User: The target is a bacterial DUF1617 family protein.

Target sequence: MRMTLKEVNRHFTELAGFGKKVFPSRLGFAISCNLERMQEEIERVEKERKKLCEMYAEKDESGNVLMAESVINGQKMQEYKMSEENKKAFSEEYTQLLETEVEIDIRKSGMEEIEQCEKIERYDLLSVAELLALSFMLEE

Starting minibinder: EEEEEVEEILEELVELIREVAEELKDVESSRAKKLAKFRIQNFFIFDMPFYIPEPNSDFLRNLLEKAGFTDEEIDFAEEVLSDAGGISDVFSNQ

Modelled complex:
């Protein structure tokens, strides 16, 4: 299945919100597999993010990346020290990265497992929003 | 301007932490806690890409106190963000 890295994070976030629900074993296993595969892609995004931050950040004389302190809403927040030009370049390049499509081997589940959620009392019911969140991994 | 955009993003972080706290209320599952940790980590990766929250409790604690969080909810959020040091340690590929 092809999706953007931004879509990978959306699907991960929606599926991760099911953490306390009790599902039929095949559905639960498929969700767990997909969460793992999506998080692996997100960890690769983190590695690329770090490389970009270190590329655009200012360095000291020894080549160490410099940090700066921001005060936002009265609170201290640490950020990579970058010129405004480099912040813009980083943001443009990172946006393009997040719009990149990747191939993910999504484990599919059937409508049979969804029906079991309605029929078997020990399984949790699914709302419309939750069914929509699962739709990308459902077989037709 | 830039500060307003970050404030809007911080409001989204607050709502995510609120949602996570409700989902984990009275939950002892290590899997559910690990997933919650990833959700918060991934928010920083995608929505706050060049900011690093300090492991120091001042920033996060004050933000969440203003939003009405309990000390227990704030302690959890601080644990997720400050474990093993900086943000890069939290998002390690290990």
């Amino acid at each position: 299945m092809r999706m953007t890295l931004k879509e990978v994070n959306r699907h991960f976030t929606e599926l991760a919100g099911f953490g306390k629900k009790v599902f039929p074993s095949r559905l639960g296993f498929a969700i767990s597999c997909n969460l793992e595969r999506m998080q692996e892609e997100i960890e690769r995004v983190e590695k690329e993010r770090k490389k970009l931050c270190e590329m655009y950040a200012e360095k000291d004389e020894s080549g160490n990346v410099l940090m700066a302190e921001s005060v936002i809403n009265g609170q201290k927040m640490q950020e990579y020290k970058m010129s405004e030009e480099n912040k813009k370049a980083f943001s443009e390049e990172y946006t393009q990265l997040l719009e990149t499509e990747v191939e993910i081997d999504i484990r599919k589940s059937g409508m049979e497992e969804i029906e079991q959620c309605e029929k078997i009392e020990r399984y949790d019911l699914l709302s419309v929003a939750e069914l929509l969140a699962l739709s990308f991994m459902l077989e037709e | 301007e830039e500060e307003e955009e970050v404030e809007e993003i911080l409001e989204e972080l607050v709502e995510l932490i609120r949602e996570v706290a409700e989902e984990l209320k009275d939950v002892e599952s290590s899997r559910a806690k690990k997933l919650a940790k990833f959700r918060i980590q991934n928010f920083f990766i995608f929505d706050m890409p060049f900011y690093i929250p300090e492991p120091n409790s001042d920033f996060l604690r004050n933000l969440l106190e203003k939003a009405g969080f309990t000390d227990e909810e704030i302690d959890f959020a601080e644990e997720v963000l400050s474990d093993a040091g900086g943000i890069s340690d939290v998002f390690s590929n290990q």

Expert: All the structures and binding outcomes here come from computational prediction, not from measurement.

User: What does the first trial, E3D+E54Q+F91M, do?

Expert: It comes out about level in the prediction, so the parent sequence stays. Binder position 3 only grazes the target with either acid. In a binder loop, Gln54 sits closer against target Gln78 than Glu54 does, while in helix 5, Met91 gives up Phe91's contact with target Glu46. These changes may be minor or may cancel.

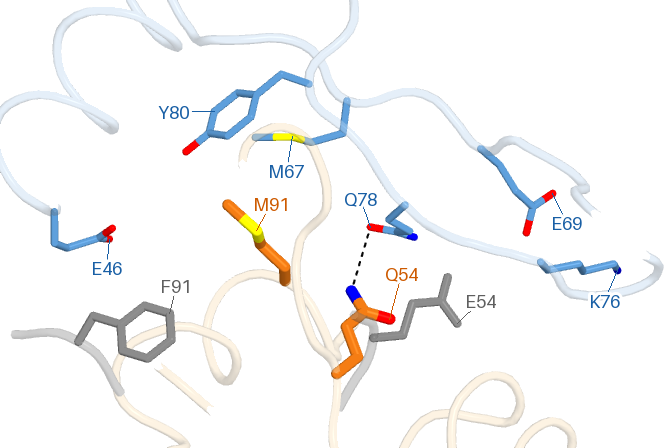
E54Q and F91M near target Glu46, Gln78 and Tyr80, with old side chains gray, new ones orange and target residues blue. Here and below, any dashes link polar atoms that lie close in one sampled model; the description keeps to bonds found in a majority of the models.

User: What about L35K+F50D+N62Y?

Expert: This is a far poorer predicted binder, with no reliable placement on the target. In the parent sequence, binder Leu35 meets the target's own Leu35, Phe50 lies against target Met82, Lys87 and Phe90, and Asn62 hydrogen-bonds to target Gln75. Putting charges at two hydrophobic contacts is plausibly costly, but no single mutation can be blamed.

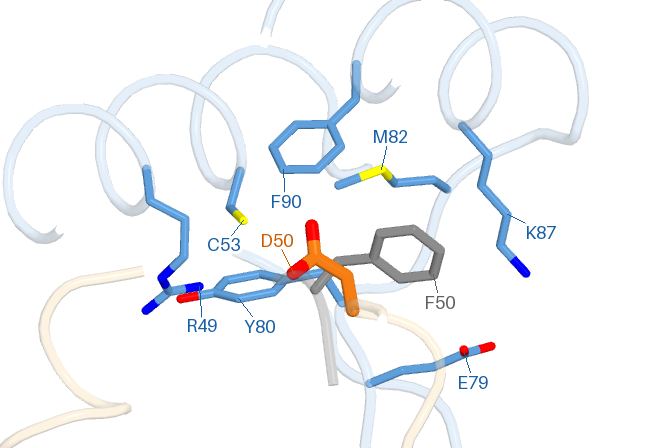
F50D near target Met82, Lys87 and Phe90, with the variant laid onto the earlier design's pose.

User: And N42Q?

Expert: The prediction hardly moves. In binder helix 2, Asn42 hydrogen-bonds to target Gln39. The longer glutamine bonds to target Asn9 and Thr13 instead, and still touches Ile42. One set of polar partners seems to substitute for another, and Asn42 stays.

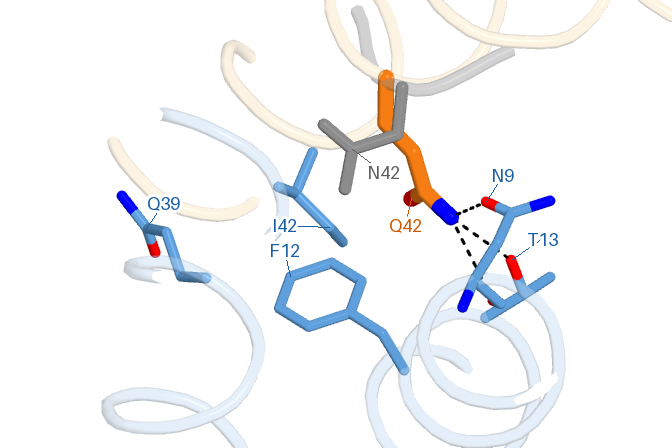
N42Q among target Asn9, Phe12, Thr13, Gln39 and Ile42.

User: How does E3L fare?

Expert: It ties with the parent sequence in the prediction and is not kept. Glu3, in binder helix 1, only brushes target Val71, whereas leucine rests on target Ile72. A hydrophobic contact at this edge apparently adds little.

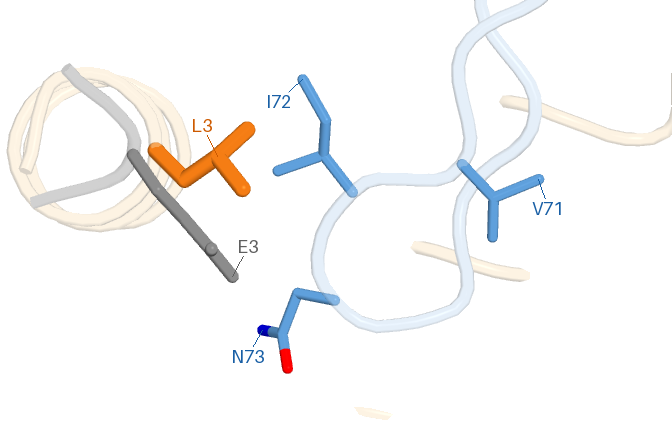
E3L beside target Val71, Ile72 and Asn73.

User: What happens with L10I+I45E+F91I?

Expert: The design falls far behind in the prediction. Binder Ile45, in helix 2, lies against target Glu46. Glu45 keeps the backbone hydrogen bond to target Tyr94 but puts a negative charge beside Glu46. Repulsion is a likely cause, though it is not isolated: binder residue 91 also moves from target Glu46 to Glu43, while residue 10 remains peripheral.

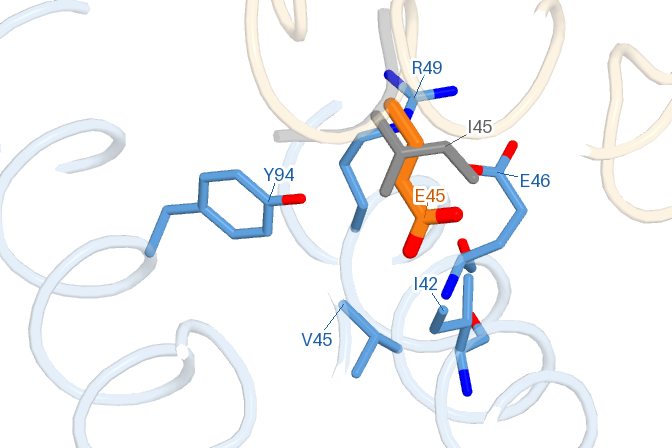
I45E near target Val45, Glu46 and Tyr94.

User: What does Y51R do?

Expert: It comes out ahead in the prediction and becomes the parent sequence. Tyr51, in the loop after binder helix 2, lies against target Ile72, Met77 and Glu79. Arginine leaves the first two but forms a salt bridge with Glu79. That pairing probably outweighs both the lost packing and the nearby positive charge of target Lys87.

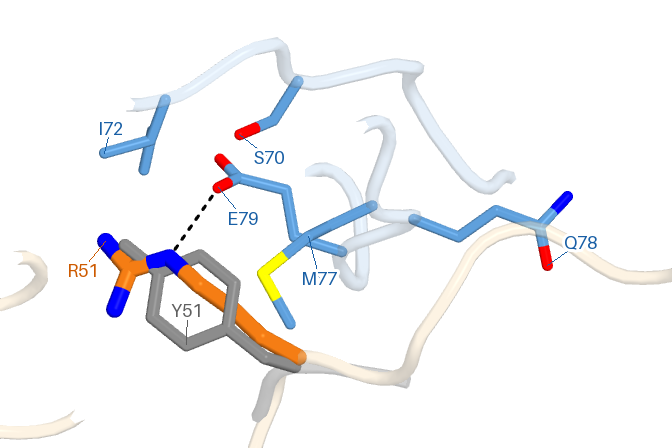
Y51R near target Ile72, Met77 and Glu79.

User: And R31Y?

Expert: Predicted binding is essentially unchanged, so Arg31 stays. In binder helix 2, it hydrogen-bonds to target Ser32, while tyrosine only skims target Ser32 and Leu35. The bond looks dispensable.

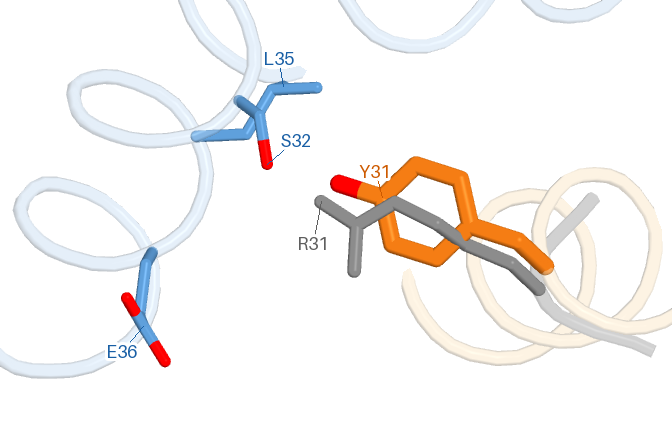
R31Y beside target Ser32, Leu35 and Glu36.

User: How about E23R+L35V+K66Y?

Expert: That gives a poorer predicted binder. Binder Arg23 gains hydrogen bonds to the backbone of target Gly17 and Phe18. However, the shorter Val35 touches target Ala16 in place of Phe12 and Leu35, and Tyr66 loses Lys66's hydrogen bonds to target Asn73. The losses may outweigh the gain, but their shares are unknown.

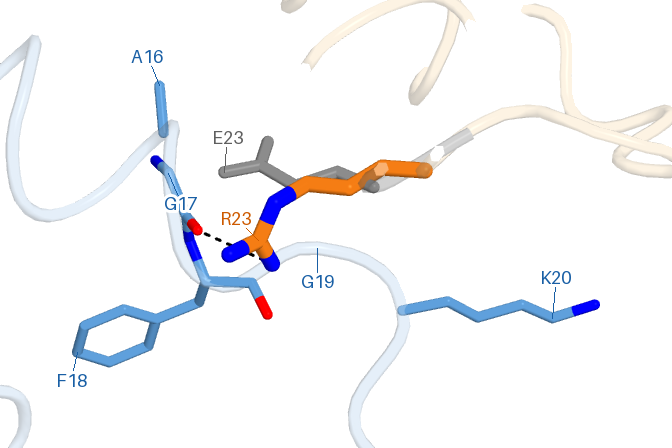
E23R near target Gly17, Phe18 and Gly19.

User: What comes of F59E?

Expert: It lands behind the parent sequence in the prediction. Phe59, in binder helix 3, covers target Gln75 and Met77. Glutamate still touches Met77 and hydrogen-bonds to the backbone of target Gln78, but leaves Gln75. A charged group is probably a poor substitute for a broad nonpolar ring here.

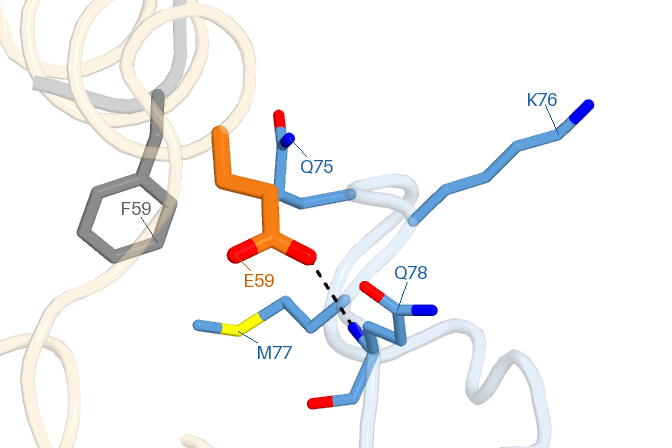
F59E near target Gln75, Met77 and Gln78.

User: What about A32L+F38N+F50P?

Expert: The result is a better predicted binder, and all three mutations enter the parent sequence. Binder Leu32 reaches target Gly19, where alanine has no lasting contact, and Asn38 retains Phe38's contacts with target Phe12 and Gln39.

The pose also shifts. Binder Pro50 sits against target Arg49, Phe90 and Tyr94, as Pro49 does in the starting design. The backbone pairing with target Tyr80 passes from binder residue 50 to Arg51, which also reaches target Met82. The loop seems to slide by one residue into a better fit, though the credit belongs to the three mutations together.

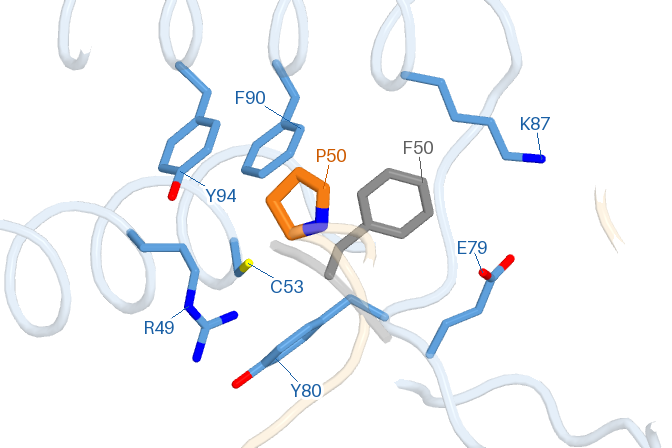
F50P near target Arg49, Tyr80, Phe90 and Tyr94.

User: How does V6A fare?

Expert: It comes out behind in the prediction. In binder helix 1, alanine still touches target Ile72, as valine does, but binder Glu3 loses that contact and Asn62 loses its hydrogen bond to target Gln75. The smaller side chain may support this target strand less well.

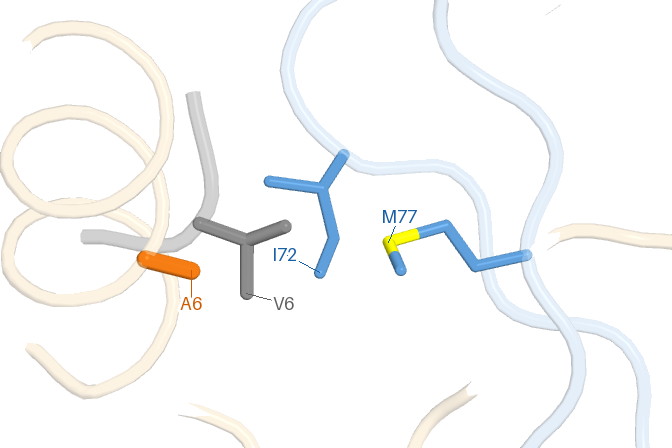
V6A near target Ile72 and Met77.

User: What does F59E do in the current parent sequence?

Expert: Here it is a much poorer predicted binder. Binder Glu59 leaves both target Gln75 and Met77, touching Lys76 and lying near the like-charged Glu69. Binder Ile52 also loses Met77. Both backgrounds suggest that the ring helps seat this region.

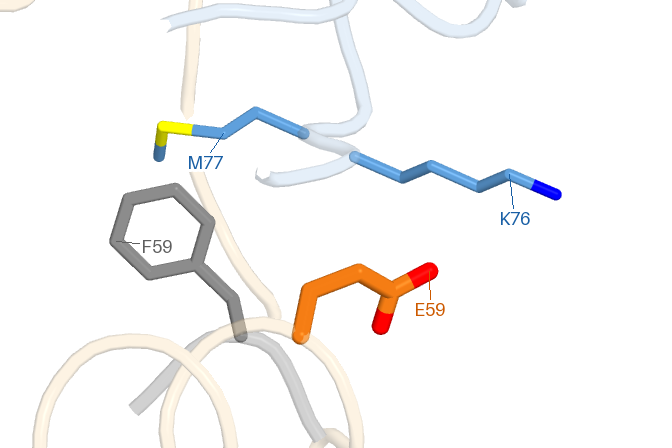
F59E near target Lys76 and Met77, with the old binder laid onto the new pose.

User: And V6A+I52S+F59E?

Expert: The prediction puts it far behind. Binder Ser52 trades Ile52's packing on target Met77 for a backbone hydrogen bond to target Arg49. Ala6 still touches target Ile72, while Glu59 scarcely reaches the target. Since F59E alone already causes a large drop, the cost of I52S is unclear.

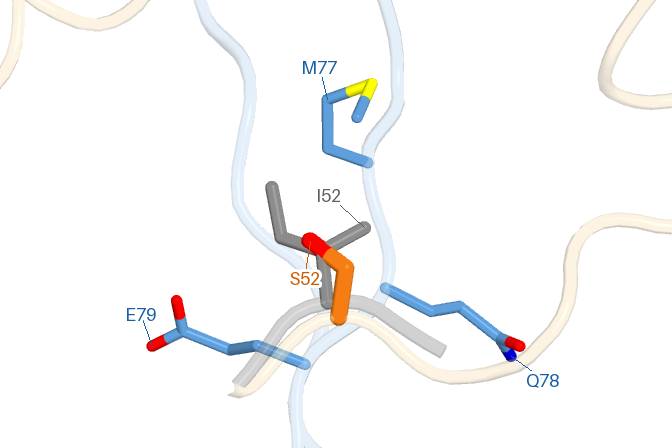
I52S near target Met77, Gln78 and Glu79.

User: What happens with N93D?

Expert: It draws level in the prediction and is not adopted. Neither residue, in the binder's tail, holds a contact with the target. A hydrogen bond appears elsewhere, between binder Glu7 and target Asn73, without evident benefit.

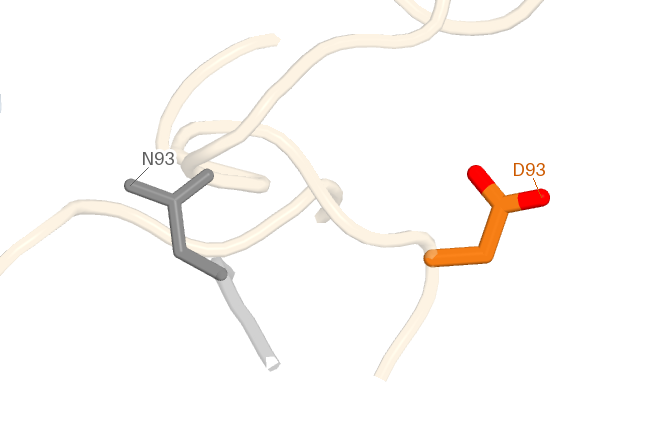
N93D, with the old binder laid onto the new pose and no target residue close enough to draw.

User: How about R39V?

Expert: Valine makes a poorer predicted binder. Arg39, in binder helix 2, lies against target Ala16, which valine hardly reaches. Binder Asn42 also loses target Phe12, and Asn62 its bond to target Gln75. Arginine's length may matter more than its charge, since it forms no salt bridge here.

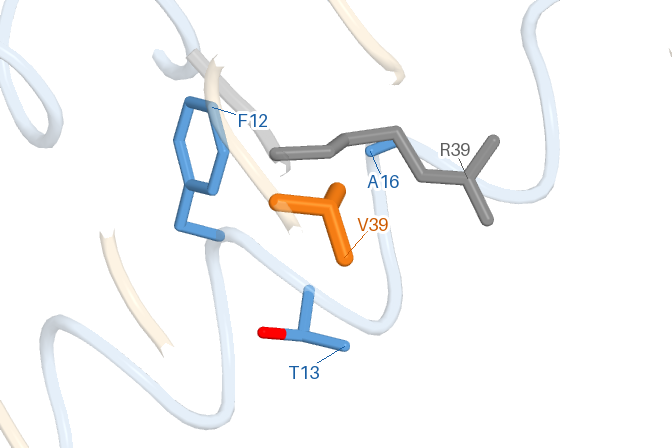
R39V near target Phe12, Thr13 and Ala16.

User: And Q94N?

Expert: There is no real change in the prediction, so Gln94 stays. The binder's terminal residue makes no persistent target contact in either form. Binder Lys66 gains a hydrogen bond to target Asn73, to no apparent effect.

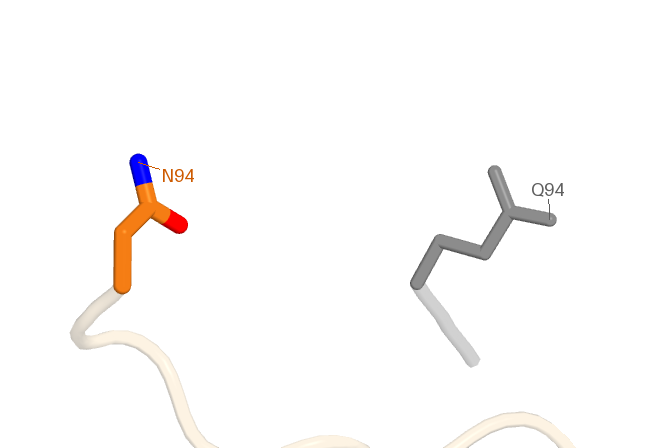
Q94N, with the old binder laid onto the new pose and no target residue near enough to show.

User: What does E7K+V27S+Q94N do?

Expert: It roughly matches the parent sequence in the prediction and is not kept. Binder Lys7 retains Glu7's contact with target Asn73 but not Ile72. Ser27 loses valine's glancing touch on target Lys20, and Asn94 stays clear of the target. These edge positions appear tolerant.

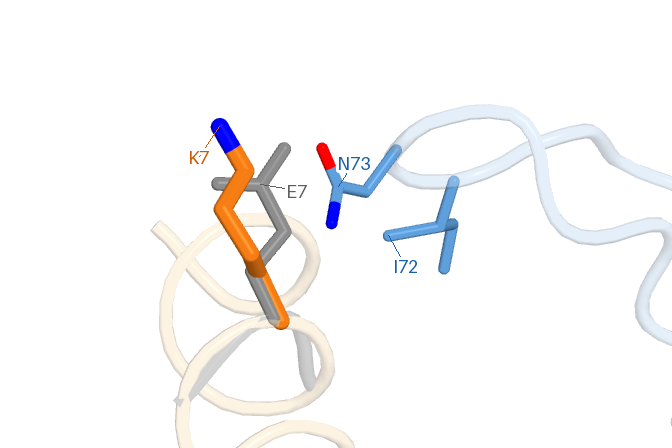
E7K beside target Ile72 and Asn73.

User: Which design is best overall?

Expert: The starting design with A32L+F38N+F50P+Y51R. It is a better predicted binder than the start, and its interface is modelled with confidence.

Final sequence: EEEEEVEEILEELVELIREVAEELKDVESSRLKKLAKNRIQNFFIFDMPPRIPEPNSDFLRNLLEKAGFTDEEIDFAEEVLSDAGGISDVFSNQ

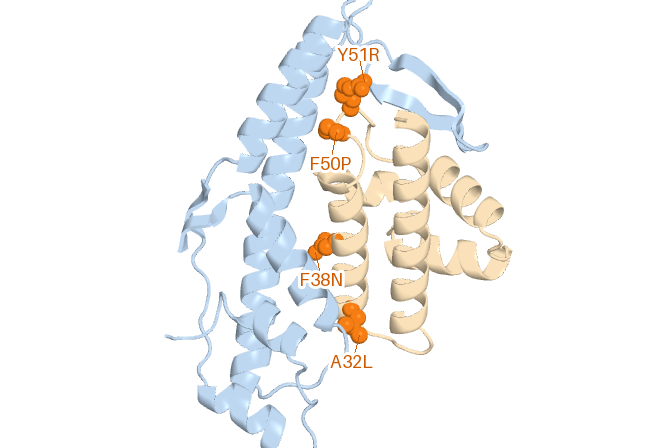
The whole final complex, with the target pale blue, the binder pale orange and side chains that differ from the start as orange spheres.

User: What does this target want from a binder?

Expert: The predictions favor a binder that covers both the target's helices and its strands. Binder helix 2 lies along the helices, with Leu35 on target Phe12, Ala16 and Leu35, a long side chain at 39 reaching target Ala16, and an amide at 42. Binder Phe46 sits against target Ile42, Val45 and Leu98, although no trial varies it.

In the following binder loop, they favor arginine at 51, paired with target Glu79. Proline at 50, against target Phe90 and Tyr94, is favored as part of a set with Leu32 and Asn38. Along the strands, nonpolar bulk is preferred: binder Val6 on target Ile72, and Phe59 on target Gln75 and Met77, with Ile52 also touching Met77.

The clearest things to avoid are glutamate at binder position 59, alanine at 6 and valine at 39. An acid at 45 beside target Glu46, an acid at 50, and lysine or valine at 35 are suspect, but appear only in combinations. Changes at binder positions 3, 7, 27, 31, 93 and 94 make little predicted difference.